# Minibinder mutations against a bacterial DUF2442 domain-containing protein

The binder covered a surface of this bacterial DUF2442 domain-containing protein that ran from the N-terminus across several loops and strands to a helix, mixing aromatic side chains with charged and polar ones.

Target sequence: MFYKIKNVNLLSEYNLLIEFQNNVKKIYDVKPLIEKYSSFKDLINIKGLFKQVKIDKGGYGISWNDNIDLSCNTLWNEGRLI

Starting minibinder, 86 residues: NIYFSKNFSEEERIFLKDIIELLEIAIESKRPGKPGQLFEDLLKFLKKNGLIELNEEYKDPSEVKEELIKKLGLSEEDIEKIKKLQ

The binder's first helix lay against target Met1, Phe2, Lys4, Lys57 and Tyr60. The following loop reached target Asp66, and the second helix met target Tyr60 and the region around Ser71. All structures and binding effects described here, however plausible, were computed rather than measured.

Each candidate was made from, and compared with, the baseline, meaning the best design up to that point.

## 1. E21L

Binder Glu21, in the first helix, rested against target Tyr60 and hydrogen-bonded to it. The prediction for E21L was reduced binding. The candidate could not be placed reliably on the target, possibly because leucine cannot supply that hydrogen bond.

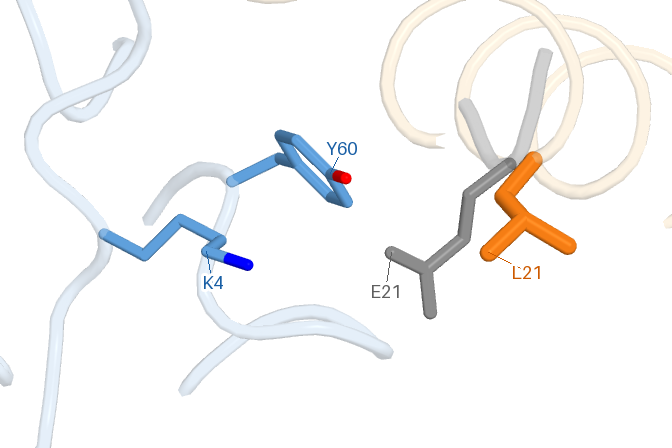
E21L near target Lys4 and Tyr60, with the old side chain in gray, the new one in orange and target residues in blue. These views use one predicted model apiece and draw its polar contacts as dashes; a bond that most other predictions lack is treated as absent in the text.

## 2. R31K

Binder Arg31, in the loop, formed a salt bridge with target Asp66. When R31K was introduced, predicted binding held steady. Lysine made the same bridge, suggesting that either positive side chain could serve. The baseline kept arginine.

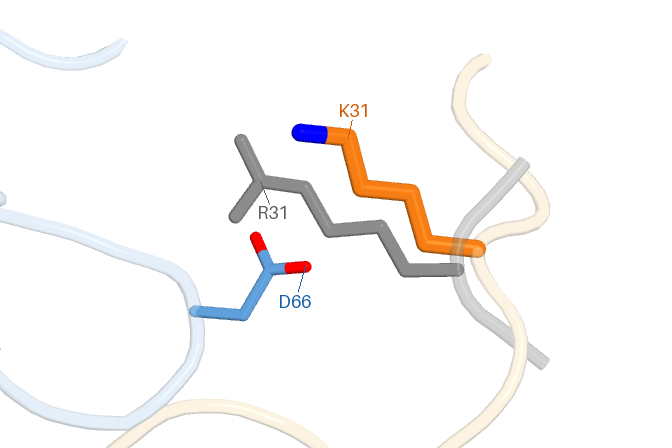
R31K beside target Asp66.

## 3. E21I and L38Y

Binder Glu21 hydrogen-bonded to target Tyr60, while Leu38, in the second helix, lay against target Tyr60 and Ser71. Modelling E21I with L38Y suggested poorer binding. No dependable arrangement of the complex emerged. A lost hydrogen bond or crowding by the tyrosine could have been responsible, but neither mutation was tried alone.

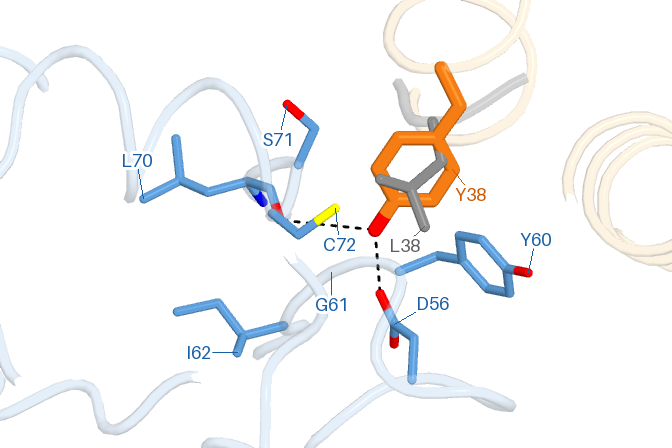
L38Y among target Asp56, Tyr60, Leu70 and Ser71.

## 4. L38T

L38T put a smaller, polar side chain where binder Leu38 had touched target Tyr60 and Ser71. Incorporating it was predicted to boost affinity greatly, and this candidate became the baseline. Thr38 stayed against Tyr60 but no longer leaned on Ser71. Threonine probably suited a tight, partly polar space, offering a methyl group for packing and a hydroxyl in place of leucine's bulk.

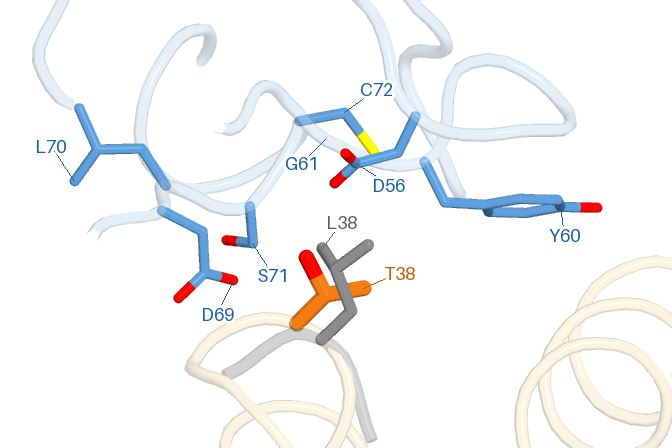
L38T among target Tyr60, Gly61, Asp69 and Ser71.

## 5. G36I

Binder Gly36, in the loop, only grazed target Asp69. Applied to the baseline, G36I strongly disfavored computed binding. The bound position became uncertain. A rigid, branched hydrophobic residue may have fitted poorly with the loop's shape or the nearby acidic group.

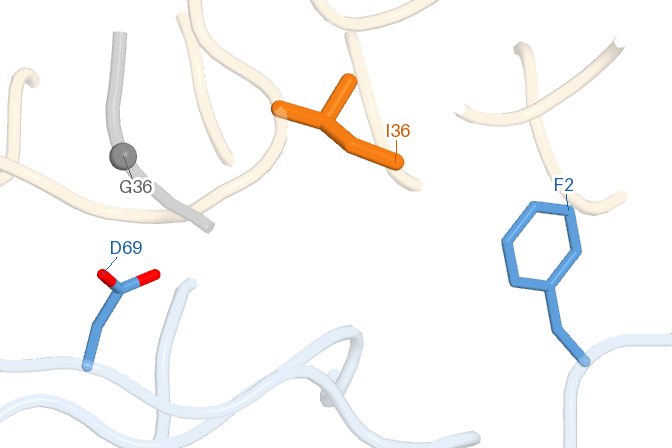
G36I laid onto the earlier design's pose, near target Phe2 and Asp69.

## 6. L22V

Binder Leu22, in the first helix, sat against target Phe2 and Tyr60. Compared with the baseline, the L22V candidate was predicted to bind tighter, so the mutation was carried forward with L38T. Val22 still touched both rings, and binder Thr38 now reached Phe2, although binder Asp18 lost a backbone hydrogen bond to Tyr60. The shorter side chain may have let both helices settle around Phe2.

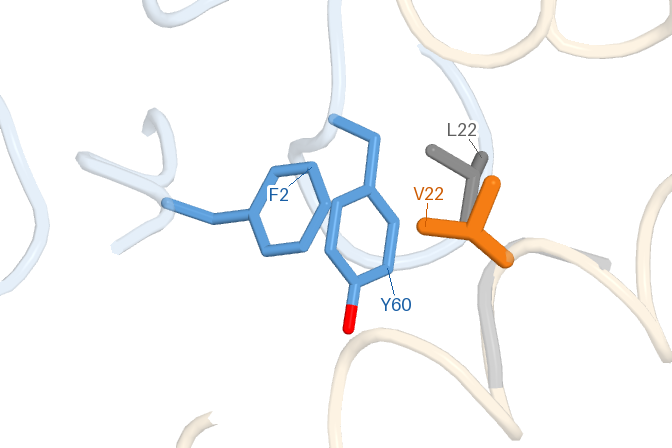
L22V beside target Phe2 and Tyr60.

## 7. E21N and I25K

Binder Glu21 and Ile25, a helical turn apart, both contacted target Tyr60, and Ile25 also lay along target Lys57. The prediction for E21N with I25K was sharply reduced binding. There was no trustworthy model of the complex. Asparagine may have been too short to reach Tyr60, or the new lysine may have repelled Lys57; the effects were not separated.

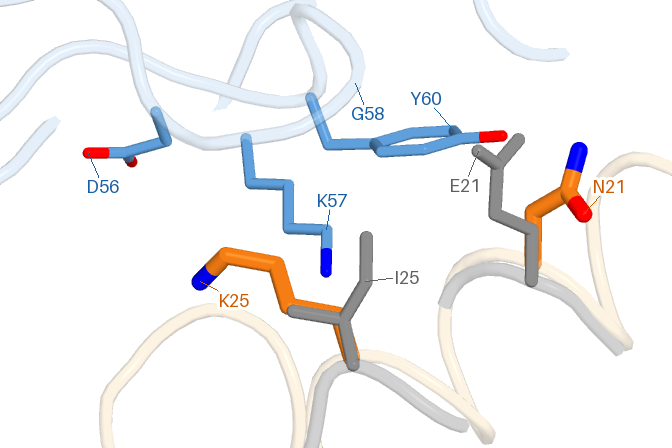
E21N and I25K laid onto the earlier design's pose, near target Lys57 and Tyr60.

## 8. Q37L

Binder Gln37, in the second helix, made a backbone hydrogen bond to target Asp69. It also rested on target Ser71 and hydrogen-bonded to that residue's backbone and to target Thr74. When Q37L was introduced, predicted binding declined steeply. The candidate found no convincing placement, plausibly because leucine lacks the amide that served this polar patch.

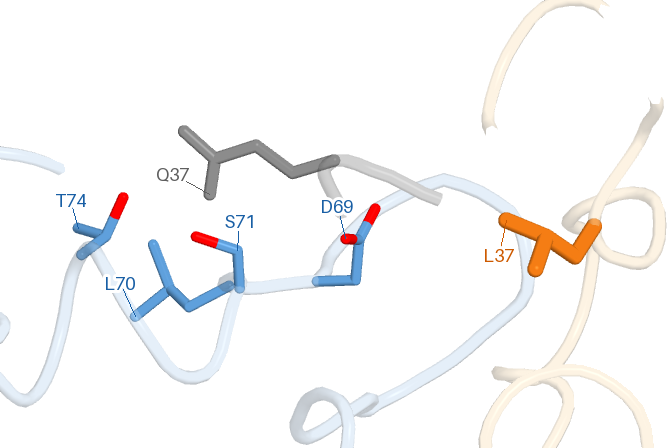
Q37L laid onto the earlier design's pose, near target Asp69, Ser71 and Thr74.

## 9. E21F

E21F replaced binder Glu21, a hydrogen-bond partner of target Tyr60, with an aromatic residue. Modelling suggested much poorer binding. Phe21 touched Tyr60 without the hydrogen bond. Binder Asp41 gained a hydrogen bond to target Ser71, but binder Arg31 lost its bridge to target Asp66, and binder Thr38 left target Phe2. Together with E21L, this implied that packing could not replace glutamate's polar contact.

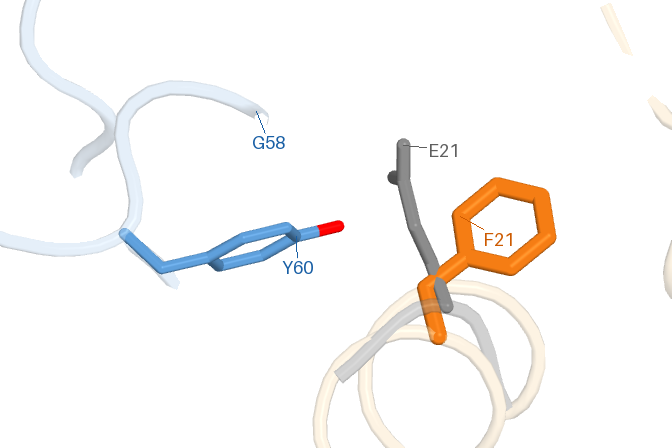
E21F beside target Gly58 and Tyr60.

## 10. D41I

Binder Asp41, in the second helix, brushed target Ser71 and Thr74. Incorporating D41I was not expected to alter affinity, and the baseline stayed as it was. Ile41 remained just as peripheral, which probably explained the tolerance. A new hydrogen bond from binder Thr38 to Ser71 brought no evident net benefit.

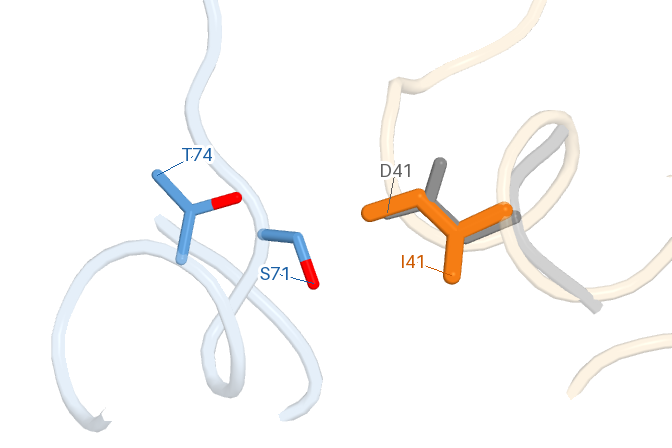
D41I near target Ser71 and Thr74.

## 11. D18L

Binder Asp18, in the first helix, formed a salt bridge with target Lys4, hydrogen-bonded to target Tyr60 and nestled against both Tyr60 and Phe2. Applied to the baseline, D18L heavily disfavored predicted binding. The complex could not be modelled with confidence. Leucine offers neither charge nor side-chain hydrogen bonds, which likely accounted for the loss.

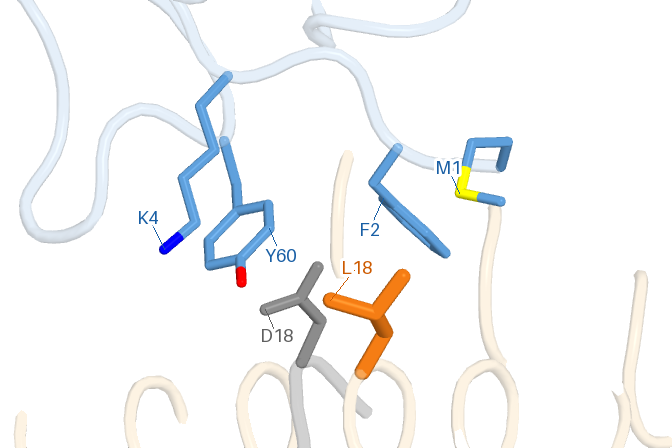
D18L among target Met1, Phe2, Lys4 and Tyr60.

## 12. I25V

Binder Ile25 spanned target Lys57 and Tyr60. Against the baseline, the I25V candidate was predicted to bind far more weakly. Val25 kept its contact with Lys57 but fell short of Tyr60, suggesting that isoleucine's extra carbon provided the necessary reach.

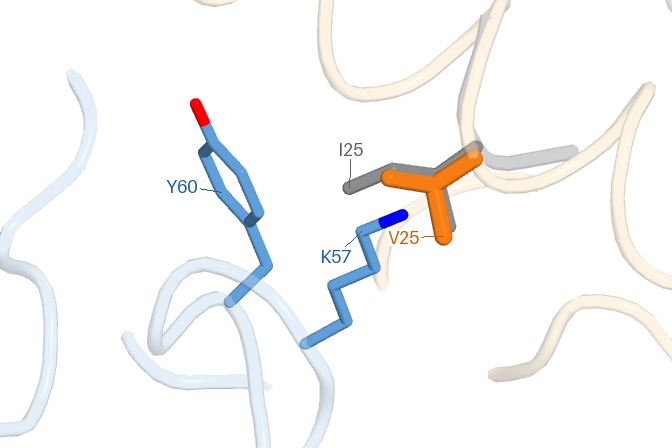
I25V beside target Lys57 and Tyr60.

## 13. V22F and L42F

Binder Val22 contacted target Phe2 and Tyr60, while Leu42, in the second helix, scarcely reached Phe2. The prediction for V22F with L42F was greatly reduced binding. Binder Phe42 now lay against target Phe2, but binder Phe22 and Thr38 did not. Binder Gln37 shifted its packing from target Ser71 to Asp69 and Leu70 and lost its bond to Thr74. The added rings may have jointly crowded the interface.

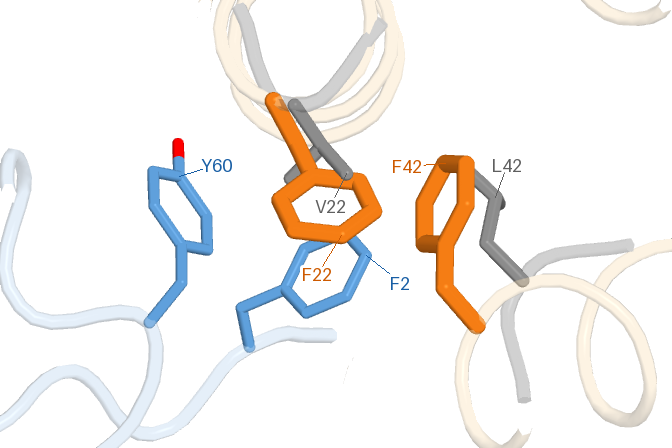
V22F and L42F near target Phe2 and Tyr60.

## 14. Q37A

Q37A cut back binder Gln37, whose side chain had engaged target Ser71 and Thr74. When it was introduced, computed binding fell sharply. No reliable bound structure resulted. Since both alanine and leucine fared badly, the missing amide seemed a likelier cause than excess bulk.

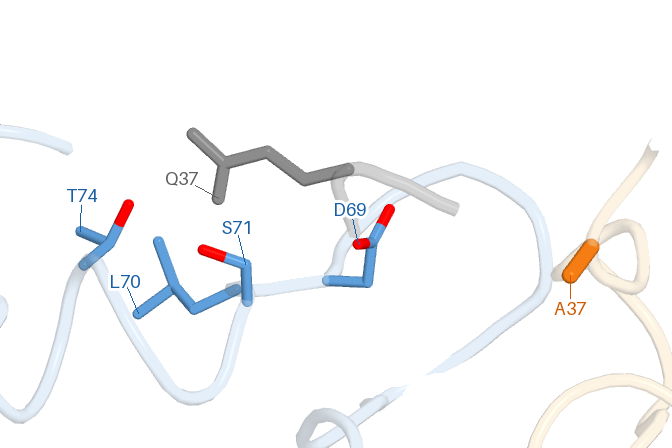
Q37A laid onto the earlier design's pose, near target Asp69, Ser71 and Thr74.

## 15. F15Y and V22A

Binder Phe15, in the first helix, covered target Met1 and Phe2, and binder Val22 touched target Phe2 and Tyr60. Modelling F15Y with V22A suggested much poorer binding. Tyr15 kept the same partners, but binder Ala22 and Thr38 lost Phe2, and the salt bridge from binder Glu28 to target Lys57 broke. New contacts from binder Gln37 to target Leu70 and binder Asp41 to target Ser71 did not compensate. Alanine may have been too small, though a cost from the tyrosine could not be excluded.

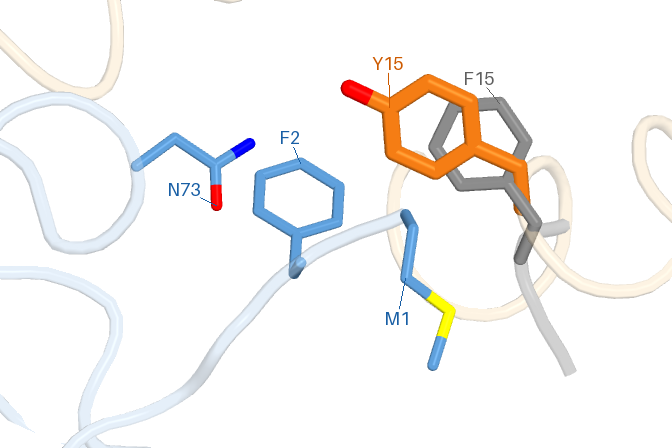
F15Y near target Met1, Phe2 and Asn73.

## 16. F15G

F15G removed the ring with which binder Phe15 covered target Met1 and Phe2. Incorporating it was predicted to reduce affinity severely. Gly15 made no lasting contact, and binder Thr38 left target Phe2 and Tyr60, although binder Asp41 gained a hydrogen bond to target Ser71. Lost hydrophobic cover was the likely cause, perhaps compounded by glycine loosening the helix.

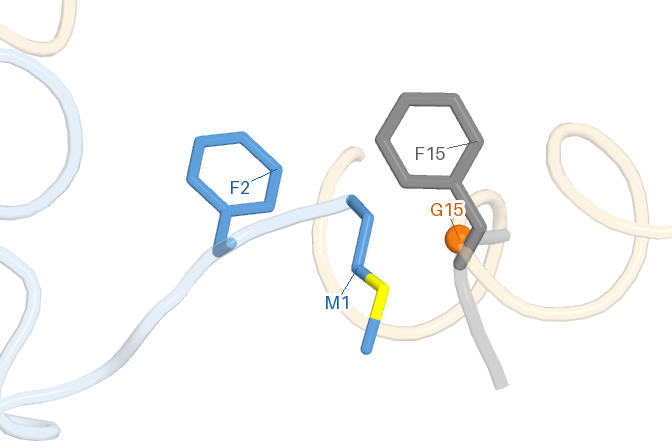
F15G beside target Met1 and Phe2.

## 17. Q37N

Q37N kept the amide of binder Gln37, the partner of target Ser71 and Thr74, on a shorter side chain. Applied to the baseline, it disfavored predicted binding, though less than leucine or alanine had. Asn37 packed and hydrogen-bonded only at target Asp69, while binder Asp41 picked up a hydrogen bond to Ser71. The amide apparently needed glutamine's length to reach its original partners.

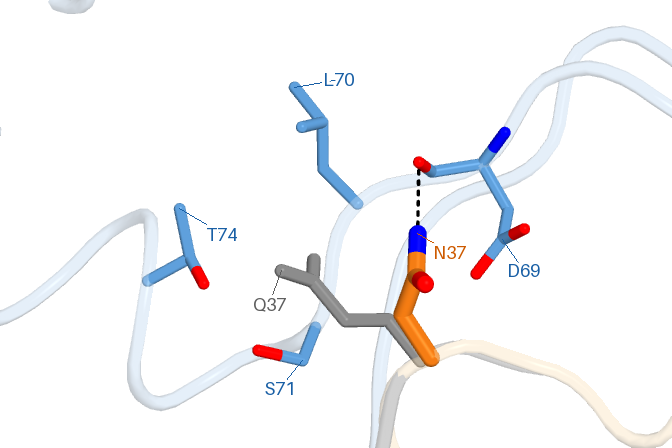
Q37N among target Asp69, Leu70, Ser71 and Thr74.

## 18. P32K and G36H

In the binder's loop, Pro32 had no persistent target contact and Gly36 skimmed target Asp69. Compared with the baseline, the candidate carrying P32K and G36H was predicted to bind tighter, and both mutations were kept. Lys32 made a backbone hydrogen bond to target Asp66, and His36 lightly touched target Asp56, Ser63 and Asp69. Binder Arg31 moved its salt bridge from Asp66 to Asp69, which also paired with binder Lys34. The loop seemed to match this acidic patch better, but neither mutation could be credited alone.

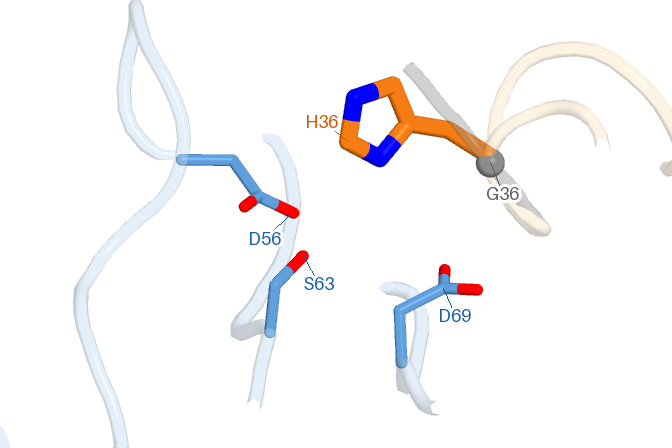
G36H near target Asp56, Ser63 and Asp69.

## 19. Q37G

In the new baseline, binder Gln37 lay against target Leu70 and Ser71 and retained its hydrogen bonds to target Asp69, Ser71 and Thr74. The prediction for Q37G was a large drop in binding. Only the backbone hydrogen bond to Asp69 survived, suggesting that the altered loop could not make up for the glutamine side chain.

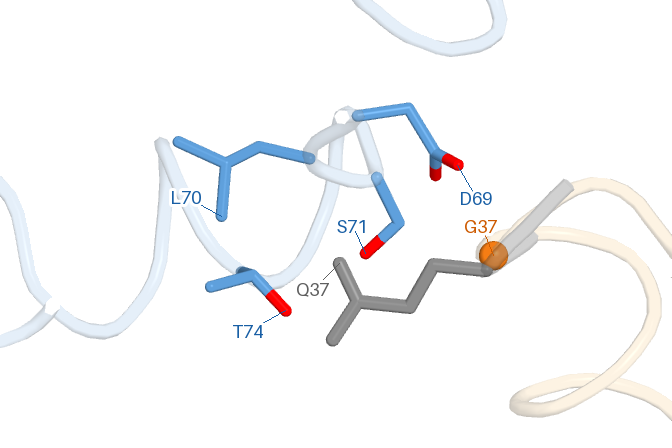
Q37G among target Asp69, Leu70, Ser71 and Thr74.

## The resulting design and the target's preferences

The best design was candidate 18, which carried L22V, P32K, G36H and L38T. It was predicted to bind far better than the start, and its interface was modelled with confidence.

Final sequence: NIYFSKNFSEEERIFLKDIIEVLEIAIESKRKGKPHQTFEDLLKFLKKNGLIELNEEYKDPSEVKEELIKKLGLSEEDIEKIKKLQ

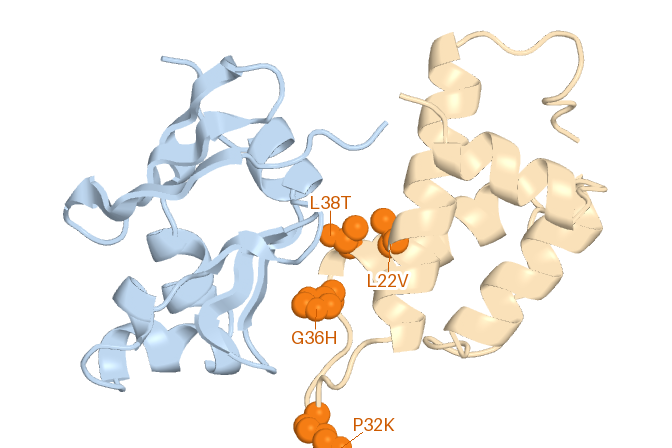
The final complex, with the target in pale blue, the binder in pale orange and the side chains that differ from the start as orange spheres.

The predictions favored closely sized packing around target Phe2 and Tyr60. On the binder, that meant phenylalanine at 15 over the target's N-terminus, valine at 22 against both rings and isoleucine at 25 to reach Tyr60. It also meant threonine at 38, which in the final design touched both rings and hydrogen-bonded to the Tyr60 backbone.

Around that core, they favored binder Asp18 for target Lys4 and Tyr60, binder Glu21 for Tyr60, and binder Gln37 for target Ser71 and Thr74. Binder Glu28 paired with target Lys57, though it was never varied, and a positively charged binder loop suited target Asp66 and Asp69. Binder position 41 tolerated isoleucine.

The predictions argued against hydrophobic replacements at binder positions 18, 21 and 37, shorter side chains at 15, 25 and 37, and isoleucine at 36. Phenylalanine or alanine at 22 and tyrosine at 38 also looked unfavorable, though each was seen only alongside another mutation.